Designing a minibinder against a DUF59 domain-containing protein

The target is a DUF59 domain-containing protein from a Gammaproteobacteria bacterium.

Target sequence: MGGSAVVVSPETVRAAVGRVLDPHINVNLDEMGMVSDISIGKQGDVEVSIVFPCLGCPAYTMLKEQVRHQVSRVDGVKSVRVKVDWEGHWDRSQMSERAKLYAQQHGYRI

Starting binder sequence: SYYLERLAAMSEEDRIHNRAMYRLFPRLLDEGLITDDEAWDFLEILGPGTPYEEAVERFLKKVGLSPEKFREMERKALEEVRAEEAAQ

Backbone model:
Amino acid sequence: MGGSAVVVSPETVRAAVGRVLDPHINVNLDEMGMVSDISIGKQGDVEVSIVFPCLGCPAYTMLKEQVRHQVSRVDGVKSVRVKVDWEGHWDRSQMSERAKLYAQQHGYRI
Amino acid sequence: SYYLERLAAMSEEDRIHNRAMYRLFPRLLDEGLITDDEAWDFLEILGPGTPYEEAVERFLKKVGLSPEKFREMERKALEEVRAEEAAQ
């Protein structure tokens, strides 16, 4: 719908990305420290940048589609682009305390 | 979670290789050899468990990038990462 007066809220977009969960755990992308940037253009064009902890994940397509789906539902968003942040540096310190606790409680050595 | 399991299982060589890829791909992008969408294509090819060398072959064919150019840049990135690791 062109010509919307609704200003896209960065906080609302980040919350939408936070609804994208790993299918095996209740920890979202933001809690994993994987969302490095959210860029919002005045035309309602949103770009979400993802930094991956490691390569070789079978869920890349599903993750990209889920982020696009969740963010596209935010009022005022006209397009969503999900890109890889190749300049980012992921390490475990970027995980939320909740995500770290979950990993510890389930025996993940990271 | 796949990420947690993979992180826990990564060998030192896997970690070094990942660092090299995170050096290589920004260079491919900066030189205009691939686009952001094409970088996603590589991840999507690799992600289903495709062996690395097969994923590279399919990727280079899809984007029309010279295998010789890619391997030169790949080797350089690996050398840099290995040198950094040895200095730590």

Every structure and outcome here comes from computer prediction, and none has been measured in an experiment.

1. The first round mutates binder Asp36 to Phe, Ala39 to Gly and Leu43 to Tyr. Due to these mutations, the predicted interaction is severely undermined. In the starting binder, all three sit on helix 3: Asp36 forms salt bridges with target Arg81 and Lys83, Ala39 rests on target Trp86, and Leu43 lies against target Phe52, Tyr60, Val84 and Trp86. The variant cannot be placed reliably, so no single cause can be identified. The starting binder remains the working design.

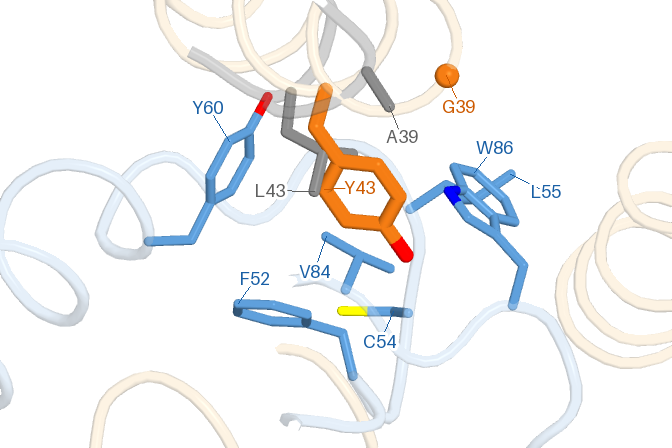
Leu43 to Tyr and Ala39 to Gly near target Phe52, Tyr60, Val84 and Trp86, with old side chains gray, new ones orange and target residues blue. Dashes in these pictures mark polar contacts in a single prediction; the text goes by what most predictions agree on, which may be fewer bonds.

2. In the presence of Leu4 to Phe, on binder helix 1, predicted binding appears unaffected. Leucine touches target Met32, Ala103 and Tyr108, and the ring extends this to Ile25, Met95, Tyr102 and Ile110. Binder Arg6, however, loses its hydrogen bond to the backbone of target Leu55. More contact need not mean a better design, and Leu4 stays.

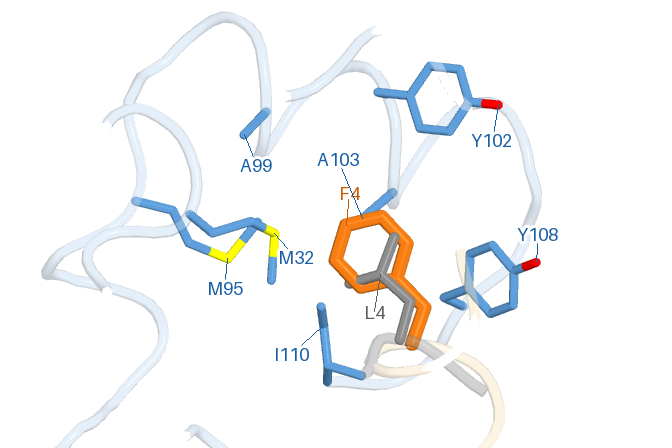
Leu4 to Phe among target Met32, Tyr102, Ala103 and Tyr108.

3. For the variant with Leu4 to Glu, Tyr22 to His and Leu43 to Ile, the predicted interface is about as good as before. Glu4 trades leucine's hydrophobic contacts for target Ile110 and a salt bridge with Arg92. On binder helix 2, His22 hydrogen-bonds to the backbone of target Trp86 instead of Phe52. Ile43 retains only target Tyr60 and Trp86. Gains and losses may cancel, and the set is not kept.

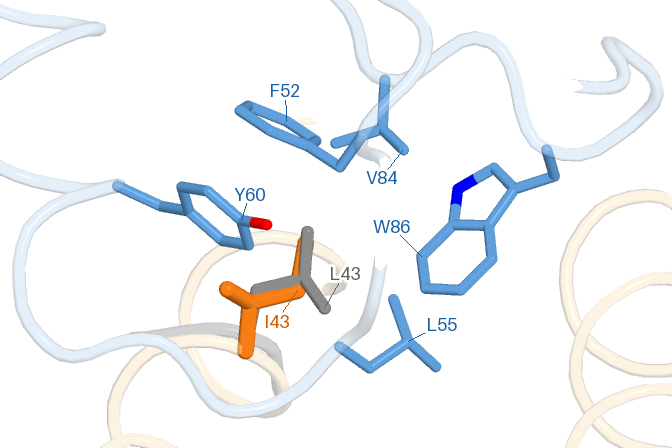
Leu43 to Ile beside target Phe52, Tyr60, Val84 and Trp86.

4. With Asp36 to Tyr introduced, the binder's predicted affinity falls. The salt bridges to target Arg81 and Lys83 disappear, and tyrosine only grazes Val84. Binder Trp40 and Arg6 also lose hydrogen bonds to the target backbone. The ring seems to give up polar interactions with this target strand without supplying a useful replacement, so Asp36 stays.

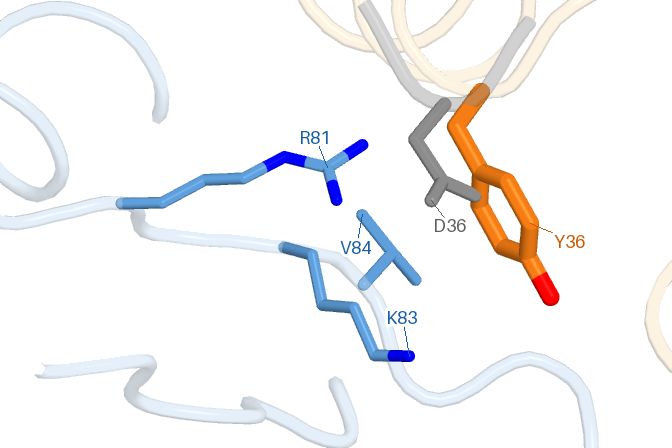
Asp36 to Tyr near target Arg81, Lys83 and Val84.

5. Leu7 to Gln, on binder helix 1, appears inconsequential for predicted binding. Leucine touches target Pro53, Cys54, Trp90 and Ile110. Glutamine keeps Pro53 and Trp90 and hydrogen-bonds to the Pro53 backbone, which may offset the lost hydrophobic contact. The working design is unchanged.

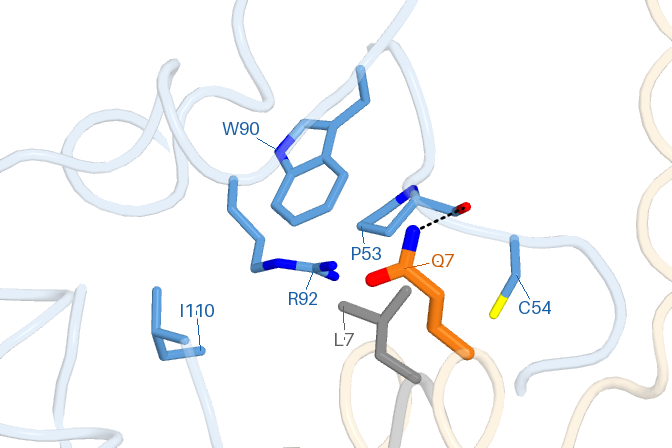
Leu7 to Gln beside target Pro53, Cys54, Trp90 and Ile110.

6. This round mutates Leu7 to Trp, and the modelled interaction is undisturbed. The large ring still meets target Pro53 and Trp90, exchanging Cys54 and Ile110 for Arg92. Since both an amide and a bulky aromatic are tolerated, the site is probably fairly open. Leu7 is retained.

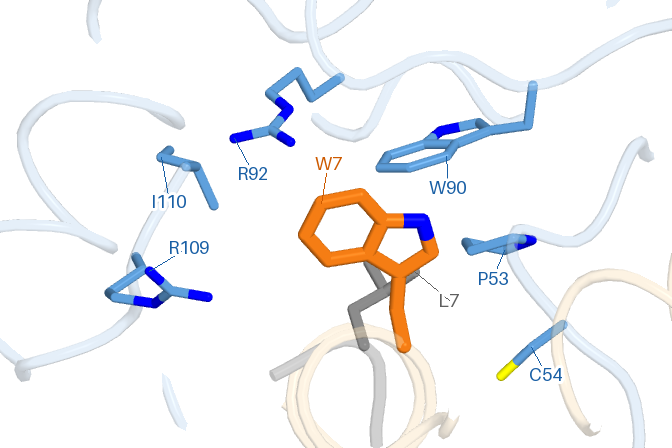
Leu7 to Trp near target Pro53, Trp90 and Arg92.

7. In the presence of Ala39 to Ser, predicted binding appears enhanced. Serine preserves alanine's contact with target Trp86 and adds a hydrogen bond to it. A hydroxyl supplies a polar partner with little extra volume, which likely suits the space beside the tryptophan. Ser39 enters the working design.

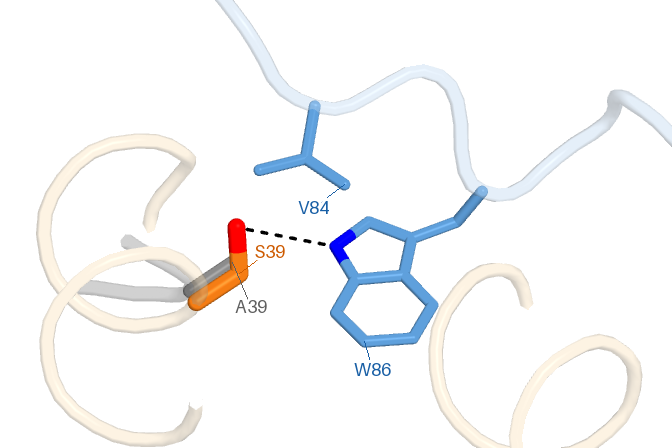
Ala39 to Ser beside target Val84 and Trp86.

8. The variant with Phe25 to His, Asp36 to Arg and Leu43 to Tyr is predicted to bind far worse. No trustworthy arrangement of the complex emerges, so explanations are tentative. Histidine makes a contact with target Trp86 more polar, arginine puts positive charge where Asp36 paired with target Arg81, and tyrosine enlarges a hydrophobic contact residue. All three are discarded.

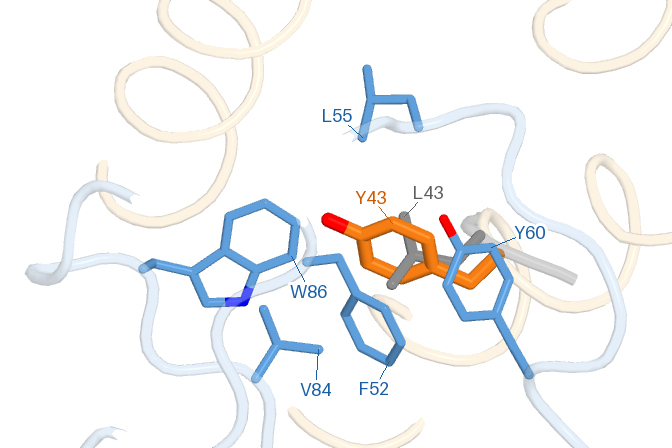
Leu43 to Tyr among target Phe52, Leu55, Tyr60, Val84 and Trp86.

9. With Pro26 to Ala introduced on binder helix 2, predicted affinity rises. Proline touches target Trp86 and Glu87, while alanine touches only Trp86. Binder Asp30 also no longer sits close to the like-charged Glu87. The smaller residue may let the helix settle with less repulsion, and alanine generally suits helices better than proline. Ala26 joins Ser39 in the working design.

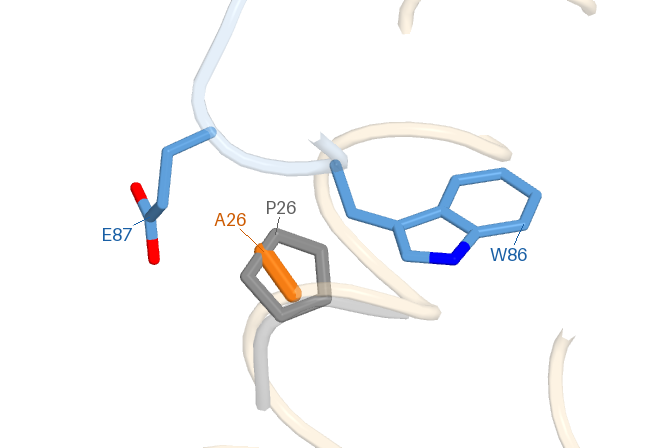
Pro26 to Ala next to target Trp86 and Glu87.

10. Leu4 to Phe, now tested on the updated working design, appears inconsequential for predicted binding. The ring adds target Met95 and Ile110 to leucine's contacts with Met32, Tyr102, Ala103 and Tyr108. As in round 2, covering more of this patch brings no clear benefit, and Leu4 stays.

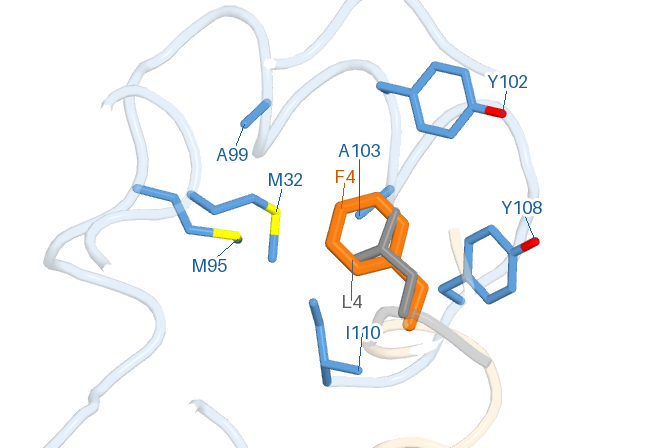
Leu4 to Phe near target Met32, Met95, Tyr108 and Ile110.

11. Due to Leu7 to Lys, Tyr22 to Ala and Leu46 to Ala, the predicted interaction is greatly weakened. Lys7 hydrogen-bonds to the backbone of target Pro53, as glutamine did. Ala22 keeps target Trp86 but loses Val51, Leu55 and the hydrogen bond to the Phe52 backbone. Ala46, on binder helix 3, leaves target Leu55 and scarcely reaches Gly56. Shrinking two side chains around the same target loop is a plausible cause, though no mutation is isolated. The set is dropped.

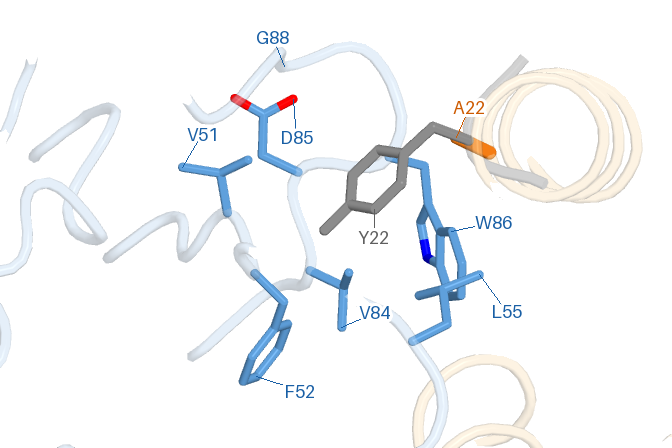
Tyr22 to Ala near target Val51, Phe52, Leu55 and Trp86.

12. In the presence of Asp30 to Lys, on binder helix 2, predicted binding appears unaffected. Reversing a charge near target Glu87 might seem attractive, but Asp30 has had no stable target contact since round 9, and lysine only brushes Glu87. There is probably little repulsion left to remove. Asp30 stays.

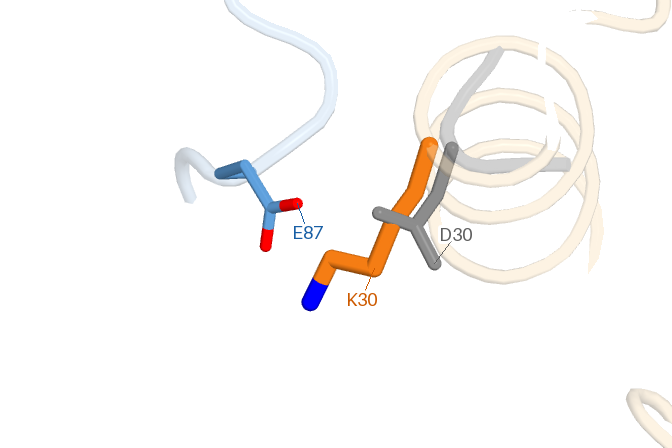
Asp30 to Lys near target Glu87.

13. For the variant with Tyr3 to Phe, Leu4 to Ala and Leu43 to Ile, the model predicts much the same binding. On binder helix 1, Phe3 keeps target Met34 and Cys57 but swaps Phe52 and Pro53 for Met32, Tyr60 and Leu63. Ala4 retains only target Tyr108, and Ile43 only Tyr60 and Trp86. Either the lost packing matters little or Phe3 compensates for it. The working design is unchanged.

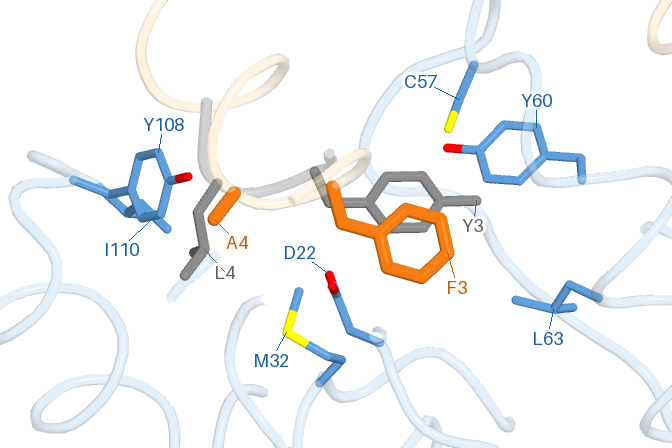
Tyr3 to Phe and Leu4 to Ala near target Met32, Cys57, Tyr60 and Tyr108.

14. With Ala26 to Ile introduced, predicted affinity falls. Like the original proline, isoleucine touches target Glu87 as well as Trp86, and binder Asp30 is again close to Glu87. Binder Tyr22 also loses target Val51. Both larger residues bring the like charges together, which suggests that this position benefits from being small. Ala26 stays.

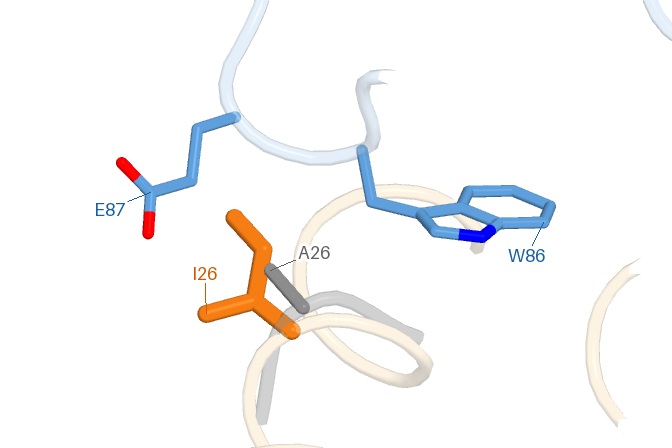
Ala26 to Ile beside target Trp86 and Glu87.

15. Ser39 to Tyr appears highly detrimental to predicted binding. Serine both touches and hydrogen-bonds to target Trp86, whereas the tyrosine variant yields no dependable model of the complex. Both residues carry a hydroxyl and alanine was tolerated here, so the likely problem is a ring too large for the space. Ser39 is retained.

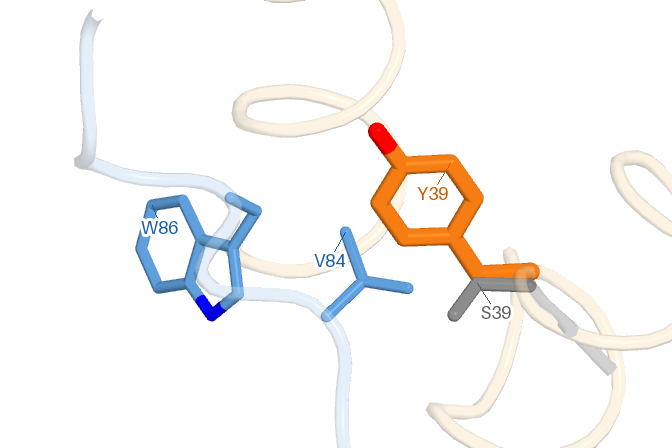
Ser39 to Tyr near target Val84 and Trp86.

16. Mutating Glu5 to Trp on binder helix 1 leaves the modelled interaction undisturbed. Glutamate lies against target Tyr108, but tryptophan makes only glancing contact with it. An aromatic side chain probably offers little unless the helix points it toward a partner. Glu5 stays.

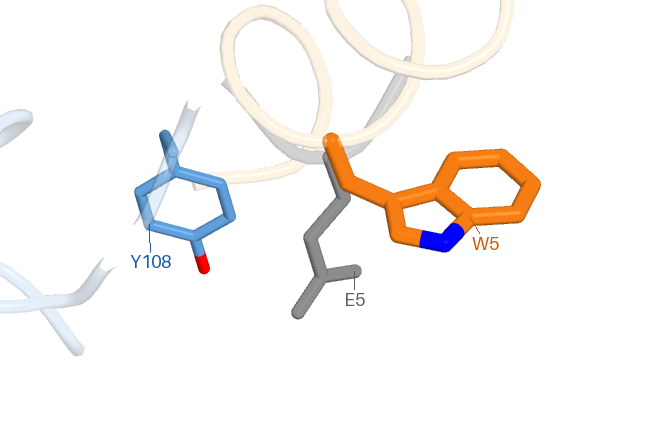
Glu5 to Trp near target Tyr108.

17. In the presence of Tyr22 to Trp, Leu29 to Val and Leu43 to Tyr, predicted binding appears sharply diminished. Trp22 reaches target Val84 and Asp85 but loses Leu55 and the hydrogen bond to the Phe52 backbone. Val29, on binder helix 2, largely withdraws from target Trp86. Tyr43 keeps leucine's partners and adds target Leu55, while binder Glu44 loses its salt bridge with target Lys64. Two larger rings may distort the fit, but their separate effects are unknown. None of these mutations is kept.

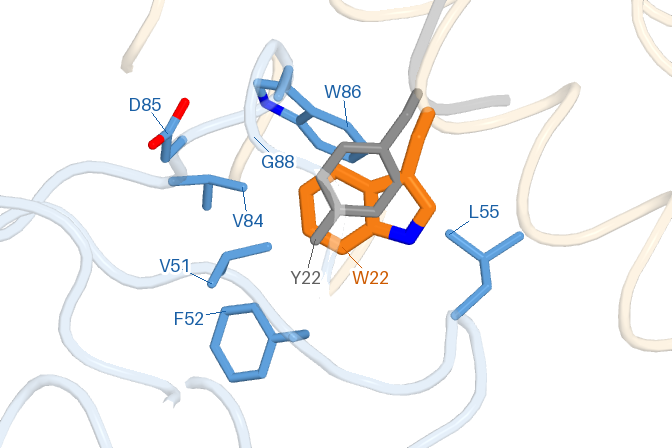
Tyr22 to Trp among target Val51, Phe52, Val84, Asp85 and Trp86.

18. The Leu7 to Met variant is predicted to bind no differently. Methionine touches target Pro53, Trp90 and Ile110, just as leucine does in the working design. This is unsurprising for a hydrophobic side chain of similar size at a tolerant site, and Leu7 stays.

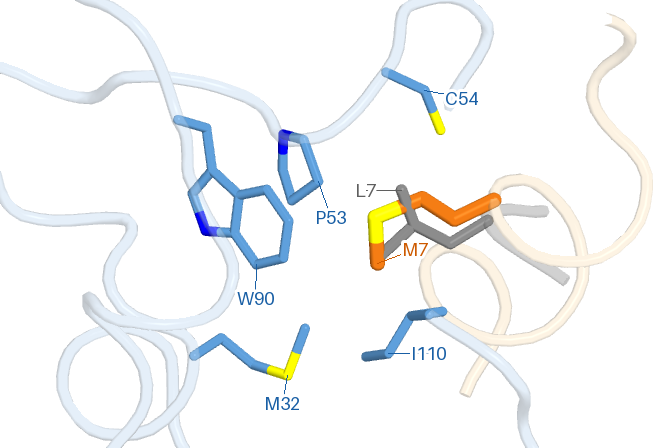
Leu7 to Met beside target Pro53, Trp90 and Ile110.

19. With Ser1 to Tyr, Tyr3 to Met and Asp36 to Gln introduced, predicted affinity rises. At the binder's N-terminus, Tyr1 rests against target His24, where serine made only faint contacts. The flexible Met3 keeps target Met34, Pro53 and Cys57 and exchanges Phe52 for Tyr60. Gln36 gives up the salt bridge with target Arg81 but, unlike tyrosine in round 4, lies along Lys83 and hydrogen-bonds to the Val84 backbone. Binder Leu43 also gains target Leu55. The credit cannot be divided, and all three mutations enter the working design.

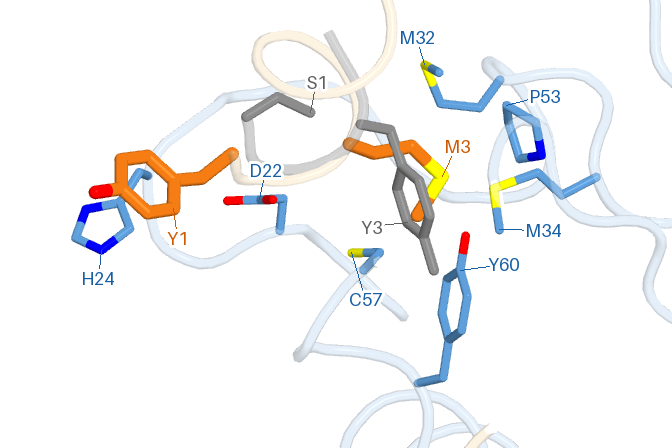
Tyr3 to Met and Ser1 to Tyr near target His24, Met34, Pro53, Cys57 and Tyr60.

The best design overall carries Ser1 to Tyr, Tyr3 to Met, Pro26 to Ala, Asp36 to Gln and Ala39 to Ser. It is predicted to bind far better than the starting binder, and its interface is modelled with confidence.

Final binder sequence: YYMLERLAAMSEEDRIHNRAMYRLFARLLDEGLITQDESWDFLEILGPGTPYEEAVERFLKKVGLSPEKFREMERKALEEVRAEEAAQ

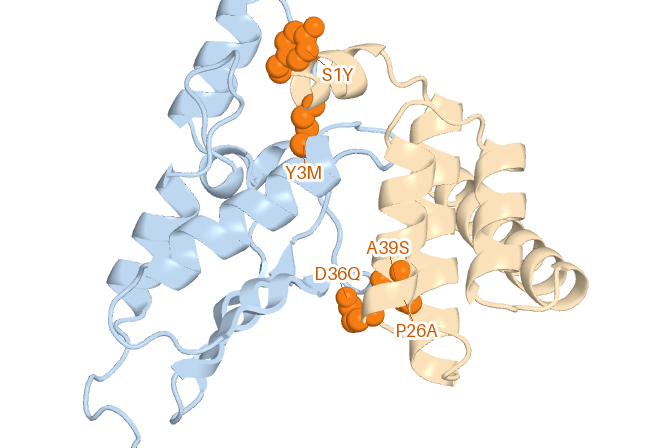
The final complex, with the target pale blue, the binder pale orange and the side chains that differ from the start as orange spheres.

The predictions favor a close fit around target Trp86 and the loop from Phe52 to Gly56. Binder Tyr22, Phe25, Leu29 and Leu43 provide aromatic and hydrophobic packing there, with Leu46 covering target Leu55 and Gly56. Binder Trp40 and Glu44, never mutated, add packing around target Tyr60 and a salt bridge with Lys64. The clearest preferences are for small residues beside target Trp86: alanine at binder position 26 and a hydrogen-bonding serine at 39. At position 36, the predictions lean toward a polar side chain that engages the target strand, such as aspartate or glutamine.

On binder helix 1, positions 4, 5 and 7 tolerate varied side chains, and extra bulk brings no predicted gain. Tyr1 and Met3 are favored, but only as a set with Gln36. The predictions argue against larger residues at binder positions 26 and 39, tyrosine at 36, and bringing Asp30 close to target Glu87. Tyrosine at 43 and alanine at both 22 and 46 also warrant caution, since every variant carrying them fares far worse, although always alongside other mutations.